The target is a transcriptional regulator of the AraC family, from Bacillota.

Target sequence: MIDKKTLKNIQKLVGNITAENLKYVDYYISDDFGLFIPTVGFCEYAITAQHTHPTYSFVLLFSPEDNFTPVSIEILDSHYLMTAMAPYICHEEKETDSFTRYIAILISAETYEKLYKSYKDKNPEKYFWKQFLVSEDIMLYIKKFMSEYENKQPGFKDVLKNLASLITHQIIRSILGIDSLKDFYIEEFEIEKVIAYMHQNFGKKLTIANLALVANMSESHFIRTFKQETKLAPIEYLINLRINKAKKLLRSKSKTVTEIALQCGFNSSSHFSSCFTKQLDCTPSEYQNMFQNS

Starting binder: GVEEIIERLRKLLPEHPEFFEAAEKALRDIEEDGGLPILFIRSYHFKINGDTITATLGRDEDGSLIVSLVSLKTRKLFLFRFPAKRS

Predicted structure:
Amino acid sequence: MIDKKTLKNIQKLVGNITAENLKYVDYYISDDFGLFIPTVGFCEYAITAQHTHPTYSFVLLFSPEDNFTPVSIEILDSHYLMTAMAPYICHEEKETDSFTRYIAILISAETYEKLYKSYKDKNPEKYFWKQFLVSEDIMLYIKKFMSEYENKQPGFKDVLKNLASLITHQIIRSILGIDSLKDFYIEEFEIEKVIAYMHQNFGKKLTIANLALVANMSESHFIRTFKQETKLAPIEYLINLRINKAKKLLRSKSKTVTEIALQCGFNSSSHFSSCFTKQLDCTPSEYQNMFQNS
Amino acid sequence: GVEEIIERLRKLLPEHPEFFEAAEKALRDIEEDGGLPILFIRSYHFKINGDTITATLGRDEDGSLIVSLVSLKTRKLFLFRFPAKRS
């Protein structure tokens, strides 16, 4: 039977959760911080439609194949995927044919924002959620927090407070770390896809229609978005790319100016020479001659 | 729309049919509910071929749809962002 003081402390972290809901949740709490491990599929609070927390929420998922206690959850890699949700972001978990074990870390908004100011002069962004990688070390601190809560040796409240601070700082450092999910991004922004396409195909005829198709945009939308992101119109970007490639070919001296112009995708050597001279204040021939015997 | 996103995912996940299946199921469920509200997150846990694929879908403030797909067995992750269409 959970006492009323403990229930109130949990409700300050979780929100409108009942004592009956908590029969299906393992919890480890301090004043501003809590670890919650619901029994998958039996915690009505976790599976009911739409709910919010008054706290910042951070979730780690675990394999569904084991009948673990929280301390027996295994770590396979040096990093874990964590999901962050800001306070009062509405979320729900839909009933499916499978159940997933997880740890939810709930941190009071006051405490999280206070510690966040060690890193930034403003409150965290109001993003609804963010995924990021945390170092495996976070599980060491989580396990120590759980053990300290269970053992309750003298001074444990101060130890829990210090461990909560360590966990919170590690989360903040991981969220603010350099692009922890960059290597996992499969589909991203359409303009970067177009730039890669231009680099691979600069010697071919490329039209705005073709490039807009690569971006999955209308031509007018593509032109505006491309300029916004690159500061250049698409055709200007392509010409600059072609000139930069031509410079490398001119240095090798193995080809005529006319051959290089065509290889780089210019329709004529005269157009190539005009664009080259405009950018470099010398002709392609003059540039090529600079590298005699070099 | 949902059909356009499903078509793009089919092209982006041709060698990962279990991930595509999870994404399609989640997107169809969202469509039946009339879409996903701004600043709302929904998670799905699908059992497919002995693995659990967790699909987490959220709609950002600018209306962009974010689709996260993770295998709990292999820990493989796919993360997609689909901007809102304006015409």

All structures and binding effects described here are computed by a model; none is measured.

## Trial 1: strands 1 and 4

The first variant makes four replacements in the starting design, which serves as the first baseline: I41->V / S43->T / H45->N on the binder's strand 1 and F80->R on strand 4. Computed binding goes up, so all four are carried forward. V41 keeps its backbone pairing with the target's C90 and E92 and still touches M85 and W129, but gives up I89. T43 keeps the backbone pairing of S43 with E92 and K94. At position 45, an H-bond to E93 is exchanged for one to T100, while the backbone H-bond to T96 stays. F80 touches I186, whereas R80 has no steady target contact. With contacts both won and lost, the interface does not explain the gain.

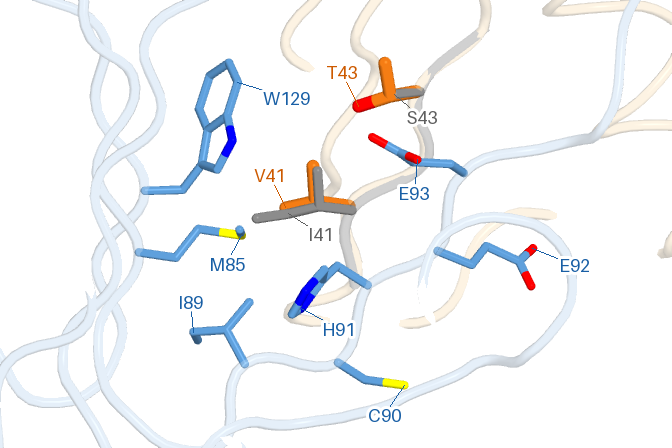
Close-up of I41->V / S43->T with target residues M85, I89, C90, H91, E92, E93 and W129; the old side chains are gray, the new ones orange and the target's residues blue. Throughout, dashed lines are the polar contacts of just the one model drawn; the text goes by what most predictions agree on, which may be fewer bonds.

## Trial 2: loops and strands 3 and 4

The next variant carries E15->D in a loop, V70->I at strand 3, L72->M in the loop that follows, and R80->P on strand 4. Predicted binding is weaker, and the baseline stays as it was. Positions 15 and 80 have no steady target contact before or after. I70 sits more firmly against L81 than V70 does, and M72 trades P64 and V71 for L61 while keeping T100. The binder also shifts, and its R75 loses an H-bond to S72 and its contact with I73. Losing that polar anchor may outweigh the added apolar contact, though the four replacements cannot be separated.

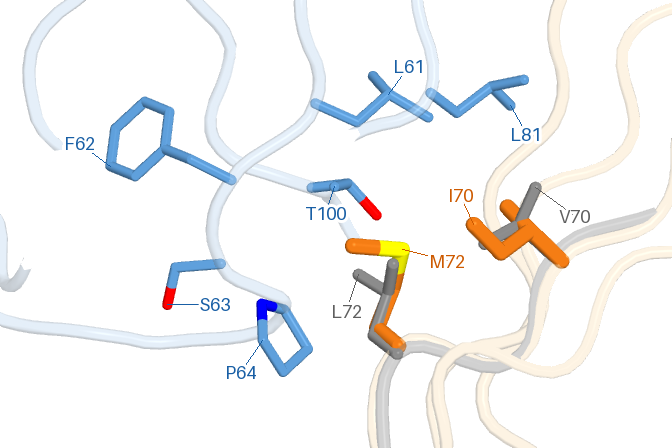
Close-up of V70->I / L72->M with target residues L61, F62, S63, P64, L81 and T100.

## Trial 3: strand 1

Two strand 1 residues change here: V41->S / Y44->D. Predicted affinity decreases sharply, and the baseline is kept. In the baseline, V41 lies against M85 and W129, and Y44 rests on K94 and T96. The model finds no reliable placement for the variant, so there are no new contacts to read. A likely reason is that serine, small and polar, is a poor substitute for valine beside M85 and W129, but the share of Y44->D remains unknown.

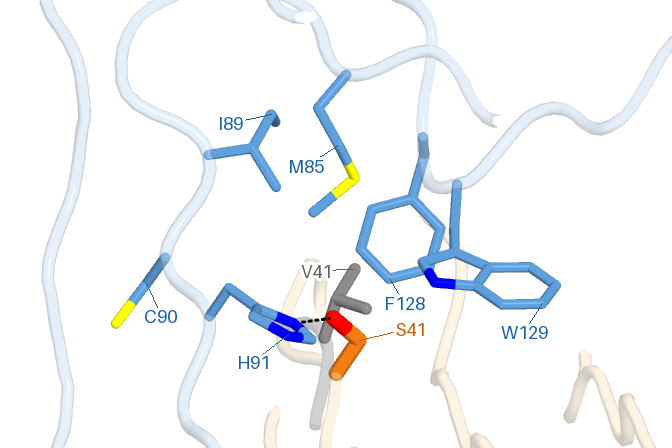
Close-up of V41->S with target residues M85, I89, C90, H91, F128 and W129.

## Trial 4: strands 1 and 4

This variant combines L39->F / N45->T / F46->K on strand 1 with R75->T on strand 4. Computed binding goes down, and none of the four is retained. There are local gains: F39 reaches I89 and F128, and K46 forms a salt bridge with E95. Against these, T45 loses the H-bond to T100, and T75 no longer bonds to S72, though its side chain still H-bonds to the backbone of E74. The pose moves too, costing F40 its contact with E92 and Y44 its contact with T96. One plausible reason is that threonine is too short to replace arginine's reach across S72 and E74.

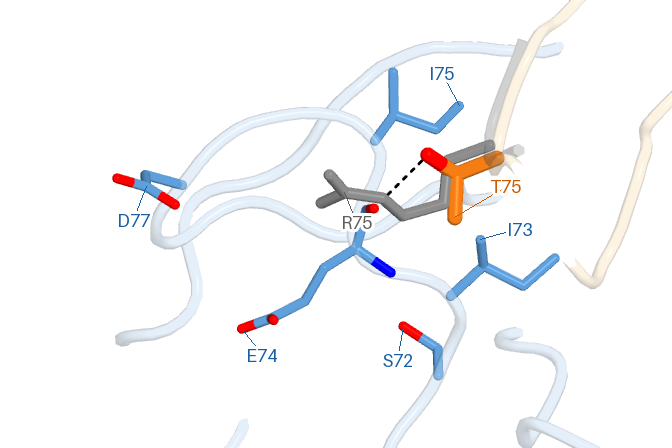
Close-up of R75->T with target residues S72, I73, E74, I75 and D77.

## Trial 5: strand 4

Two neighbors on strand 4 are replaced together: R75->N / K76->N. Predicted binding is weaker than the baseline's, which therefore stands. R75 H-bonds to S72, pairs through its backbone with E74 and covers I73; N75 only grazes this stretch. K76 holds a salt bridge with E74, and N76 merely comes near it. The probable reason is charge: asparagine is neutral and cannot form lysine's salt bridge with the acidic E74. The two positions change at once, so their shares are not known.

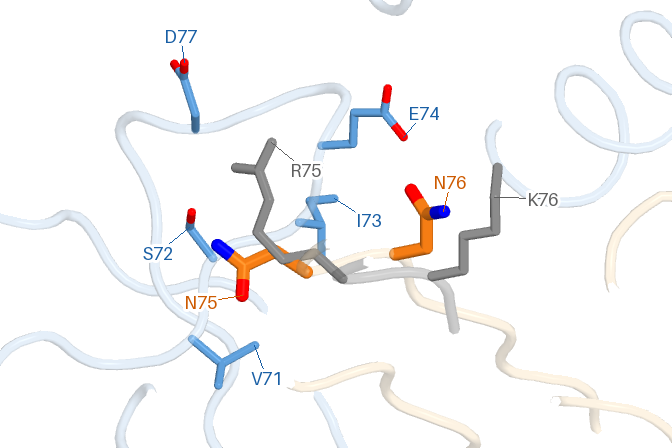
Close-up of R75->N / K76->N with target residues V71, S72, I73, E74 and D77.

## Trial 6: strands 1 and 2

This variant pairs N45->H on strand 1, which restores the starting residue, with T52->E on strand 2. Predicted affinity is essentially unchanged, and the baseline stays in place. H45 keeps the backbone H-bond to T96 and the H-bond to T100, and adds backbone pairing with S98. E52 loses the H-bond that T52 makes to S98 and has only loose contact with the loop from S98 to T100. K47 also loses its backbone H-bond to D97 as the pose shifts. Gains and losses may roughly cancel, since histidine, like asparagine, can H-bond to T100.

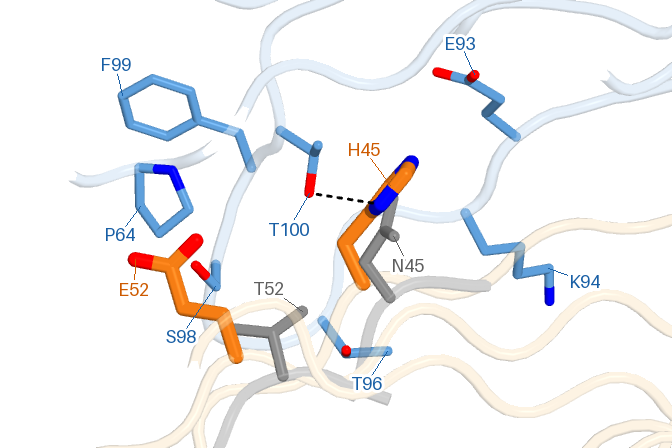
Close-up of N45->H / T52->E with target residues P64, E93, K94, T96, S98, F99 and T100.

## Trial 7: strands 1 and 4 and a loop

Four replacements come together: R42->E on strand 1, E61->D in a loop, and K76->R / F78->V on strand 4. Predicted binding is much weaker, and the baseline is unchanged. R42 forms a salt bridge with E92, K76 forms one with E74, and F78 lies against I186; E61 has no steady contact. The variant has no dependable modelled pose, so its own contacts are unknown. The simplest inference concerns charge, since R42->E would set an acid beside the acidic E92, but the other changes may contribute.

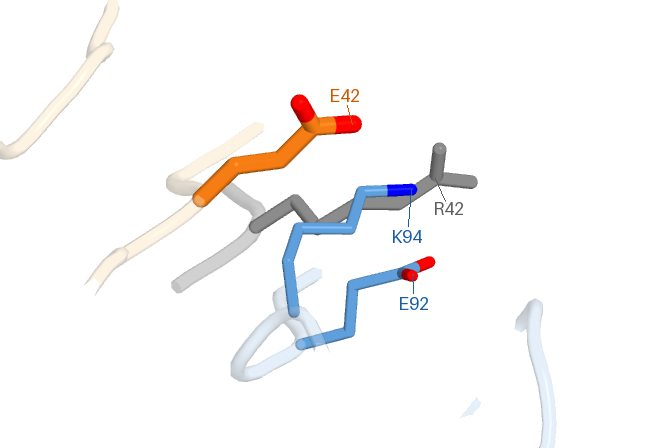
Close-up of R42->E with target residues E92 and K94.

## Trial 8: strand 4

The pair L79->V / R80->L alters the end of strand 4. Computed binding goes down by a wide margin, leaving the baseline as it was. L79 touches Y185, while R80 has no steady contact to lose. Once more the model offers no trustworthy pose for the variant. Valine is shorter than leucine and may fill the space near Y185 less well, but the contacts cannot show which replacement does the harm.

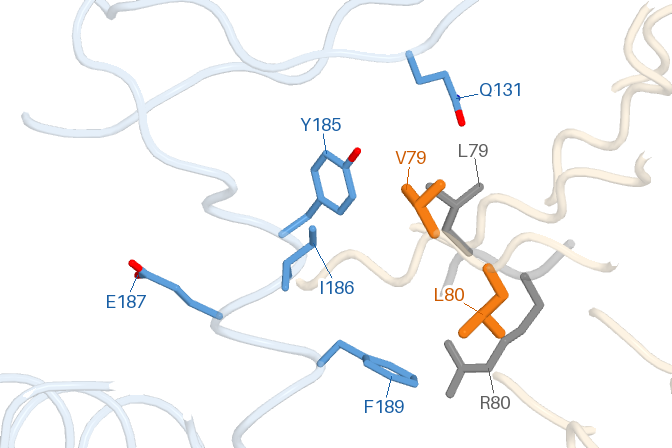
Close-up of L79->V / R80->L with target residues Q131, Y185, I186, E187 and F189.

## Trial 9: strands 1 and 4

This variant joins F46->K on strand 1 to K76->T on strand 4. Predicted affinity decreases, and neither replacement is kept. K46 gives up F46's contact with T96 and gains a salt bridge with E95, while T76 loses the one between K76 and E74. The pose shifts, adding a contact between D29 and K94 but removing those of Y44 with T96 and T54 with L61. The new salt bridge evidently does not make up for the rest, perhaps because threonine has no charge to offer E74.

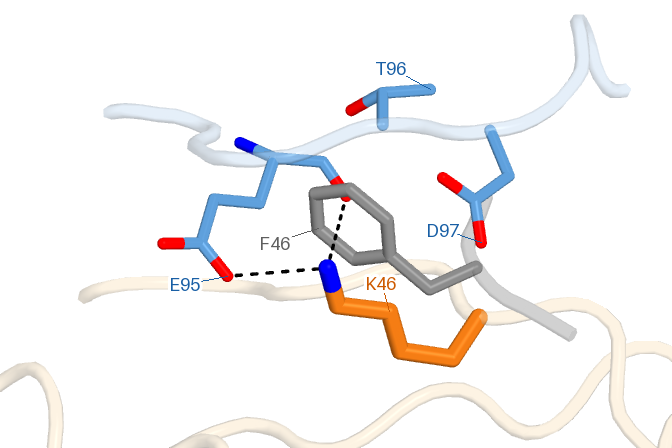
Close-up of F46->K with target residues E95, T96 and D97.

## Trial 10: strand 2

Both replacements fall on strand 2: T54->V / T56->Y. Predicted binding is stronger, and the two join the baseline. V54 keeps T54's contact with L61. T56 touches W129, and Y56 covers both W129 and L61. Elsewhere, V41 loses M85, Y44 loses T96 and K47 loses its backbone H-bond to D97, so the gain is not a matter of more contact everywhere. A reasonable inference is that tyrosine's large aromatic ring suits the surface formed by W129 and L61, though V54 may also help.

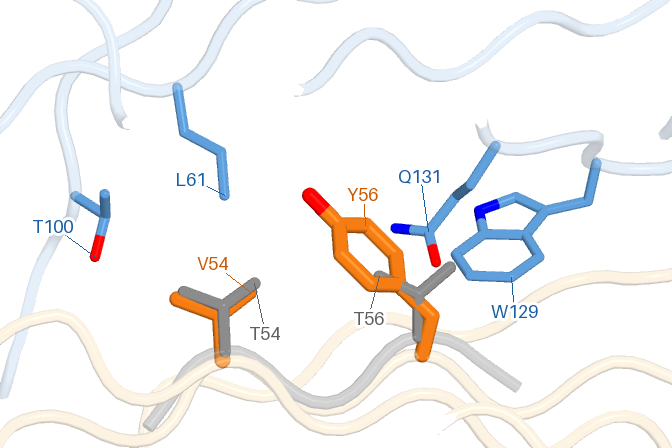
Close-up of T54->V / T56->Y with target residues L61, T100, W129 and Q131.

## Trial 11: strands 2 and 4

Here Y56->R on strand 2 is combined with R75->L on strand 4. Predicted affinity falls steeply, and the baseline holds. R56 still touches W129 but not L61. L75 keeps only I73, losing the H-bond to S72, the backbone pairing with E74 and a salt bridge with D77. K76 loses its salt bridge with E74 as well. Leucine cannot answer the charge of D77 or the polarity of S72, which probably accounts for part of the drop; the rest may come from Y56->R.

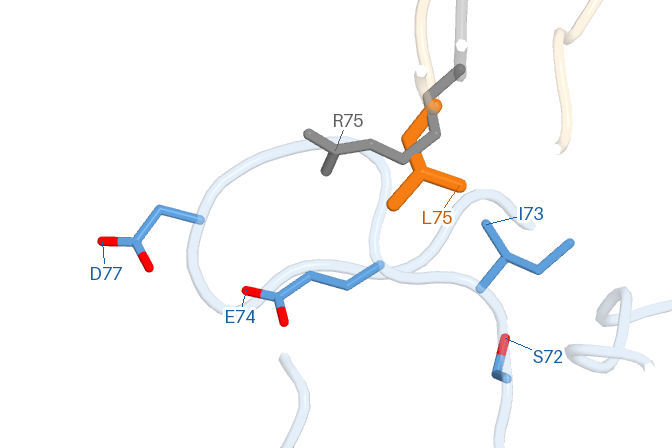
Close-up of R75->L with target residues S72, I73, E74 and D77.

## Trial 12: strand 2 and a loop

The replacements are G58->A on strand 2 and T74->R in the loop before strand 4. Computed binding goes up, and both are carried forward. G58 only brushes F128, whereas A58 makes firm contact with F128 and W129. R74 sits as loosely near E74 as T74 does. V41 regains M85, Y44 regains T96 and K47 regains its backbone H-bond to D97, while Y56 loses L61. Alanine's added methyl group, a small apolar surface beside two aromatic residues, is a likely contributor.

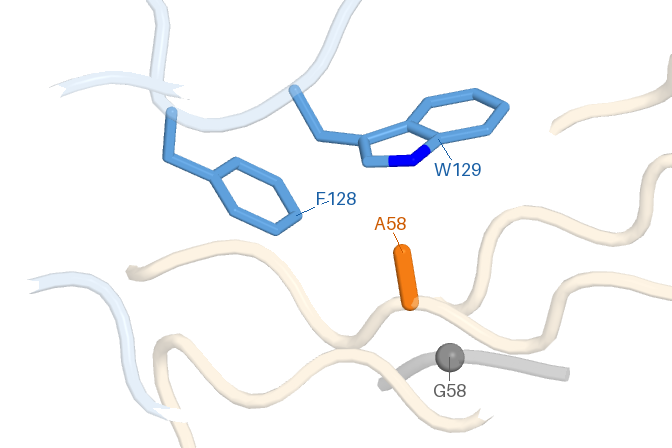
Close-up of G58->A with target residues F128 and W129.

## Trial 13: strands 1 and 2

Four positions change: R42->S / N45->S on strand 1 and R59->V / D60->L on strand 2. Predicted binding is far weaker, so the baseline remains. S42 keeps an H-bond to E92 but loses the salt bridge. S45 keeps H-bonds to T96 and T100 but not the one from N45's side chain to the backbone of T100. L60 loses D60's contact with F128, and R59 has little contact to lose. The pose shifts, and D29 and D33 both lose their salt bridges with K94. Serine's lack of charge opposite E92 is a probable cause, not an isolated one.

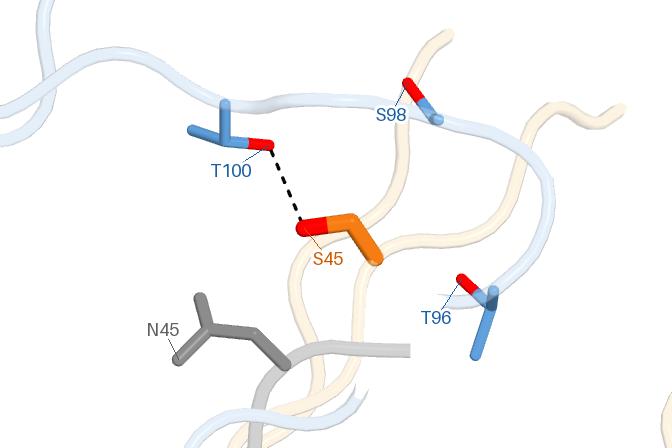
Close-up of N45->S with target residues T96, S98 and T100.

## Trial 14: strands 1 and 4

This variant places two histidines, F40->H on strand 1 and L77->H on strand 4. Predicted affinity holds level, and the baseline is not replaced. H40 keeps C90 but loses Q50 and E92. H77 keeps I73, exchanges I186 for L81 and gains an H-bond to Q131. That polar contact may offset the apolar contact lost, as histidine can H-bond where leucine cannot.

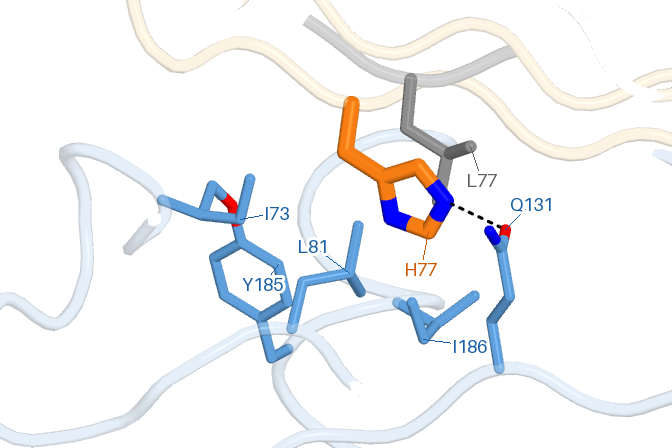
Close-up of L77->H with target residues I73, L81, Q131, Y185 and I186.

## The final design

The overall best is the baseline set in trial 12, with I41->V / S43->T / H45->N / T54->V / T56->Y / G58->A / T74->R / F80->R relative to the start. Its predicted binding is far stronger than the starting design's.

Final binder: GVEEIIERLRKLLPEHPEFFEAAEKALRDIEEDGGLPILFVRTYNFKINGDTIVAYLARDEDGSLIVSLVSLKRRKLFLRRFPAKRS

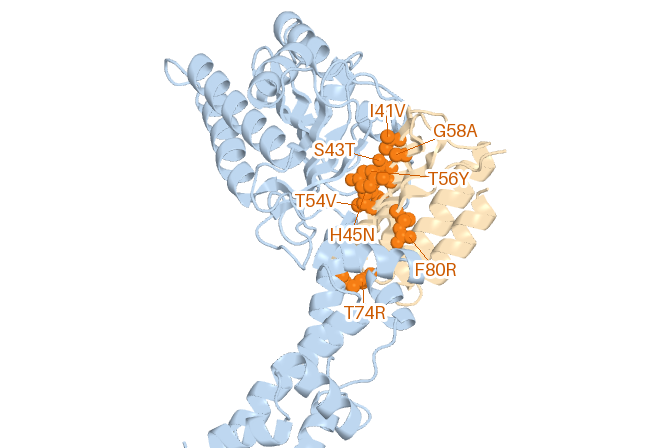
The whole final complex, with the target in pale blue, the binder in pale orange and the side chains that differ from the start as orange spheres.

## What this target wants from a binder

The predictions favor a binder whose strand 1 pairs with the target's strand from C90 to K94. Position 41 wants an apolar side chain beside M85 and W129; valine serves, while serine appears in a much weaker pair. Position 42 wants a positive charge facing E92, since the variants with glutamate and serine both fall far, though never as single changes. Position 45 suits a polar residue near T96 and T100: asparagine is in the best design, and histidine is tolerated alongside T52->E.

Strand 2 should present apolar and aromatic surface to L61, F128 and W129, as V54, Y56 and A58 do. On strand 4, arginine at 75 and lysine at 76 match S72, E74 and D77; every variant that changes either one scores lower, always with other changes present. Leucine at 79 looks worth keeping, with the same doubt.

What to avoid, on these predictions, is an acid facing E92, or short or neutral side chains in place of R75 and K76. A new salt bridge is no guarantee either: lysine at 46 gains one with E95 in two variants, and both are predicted to bind more weakly.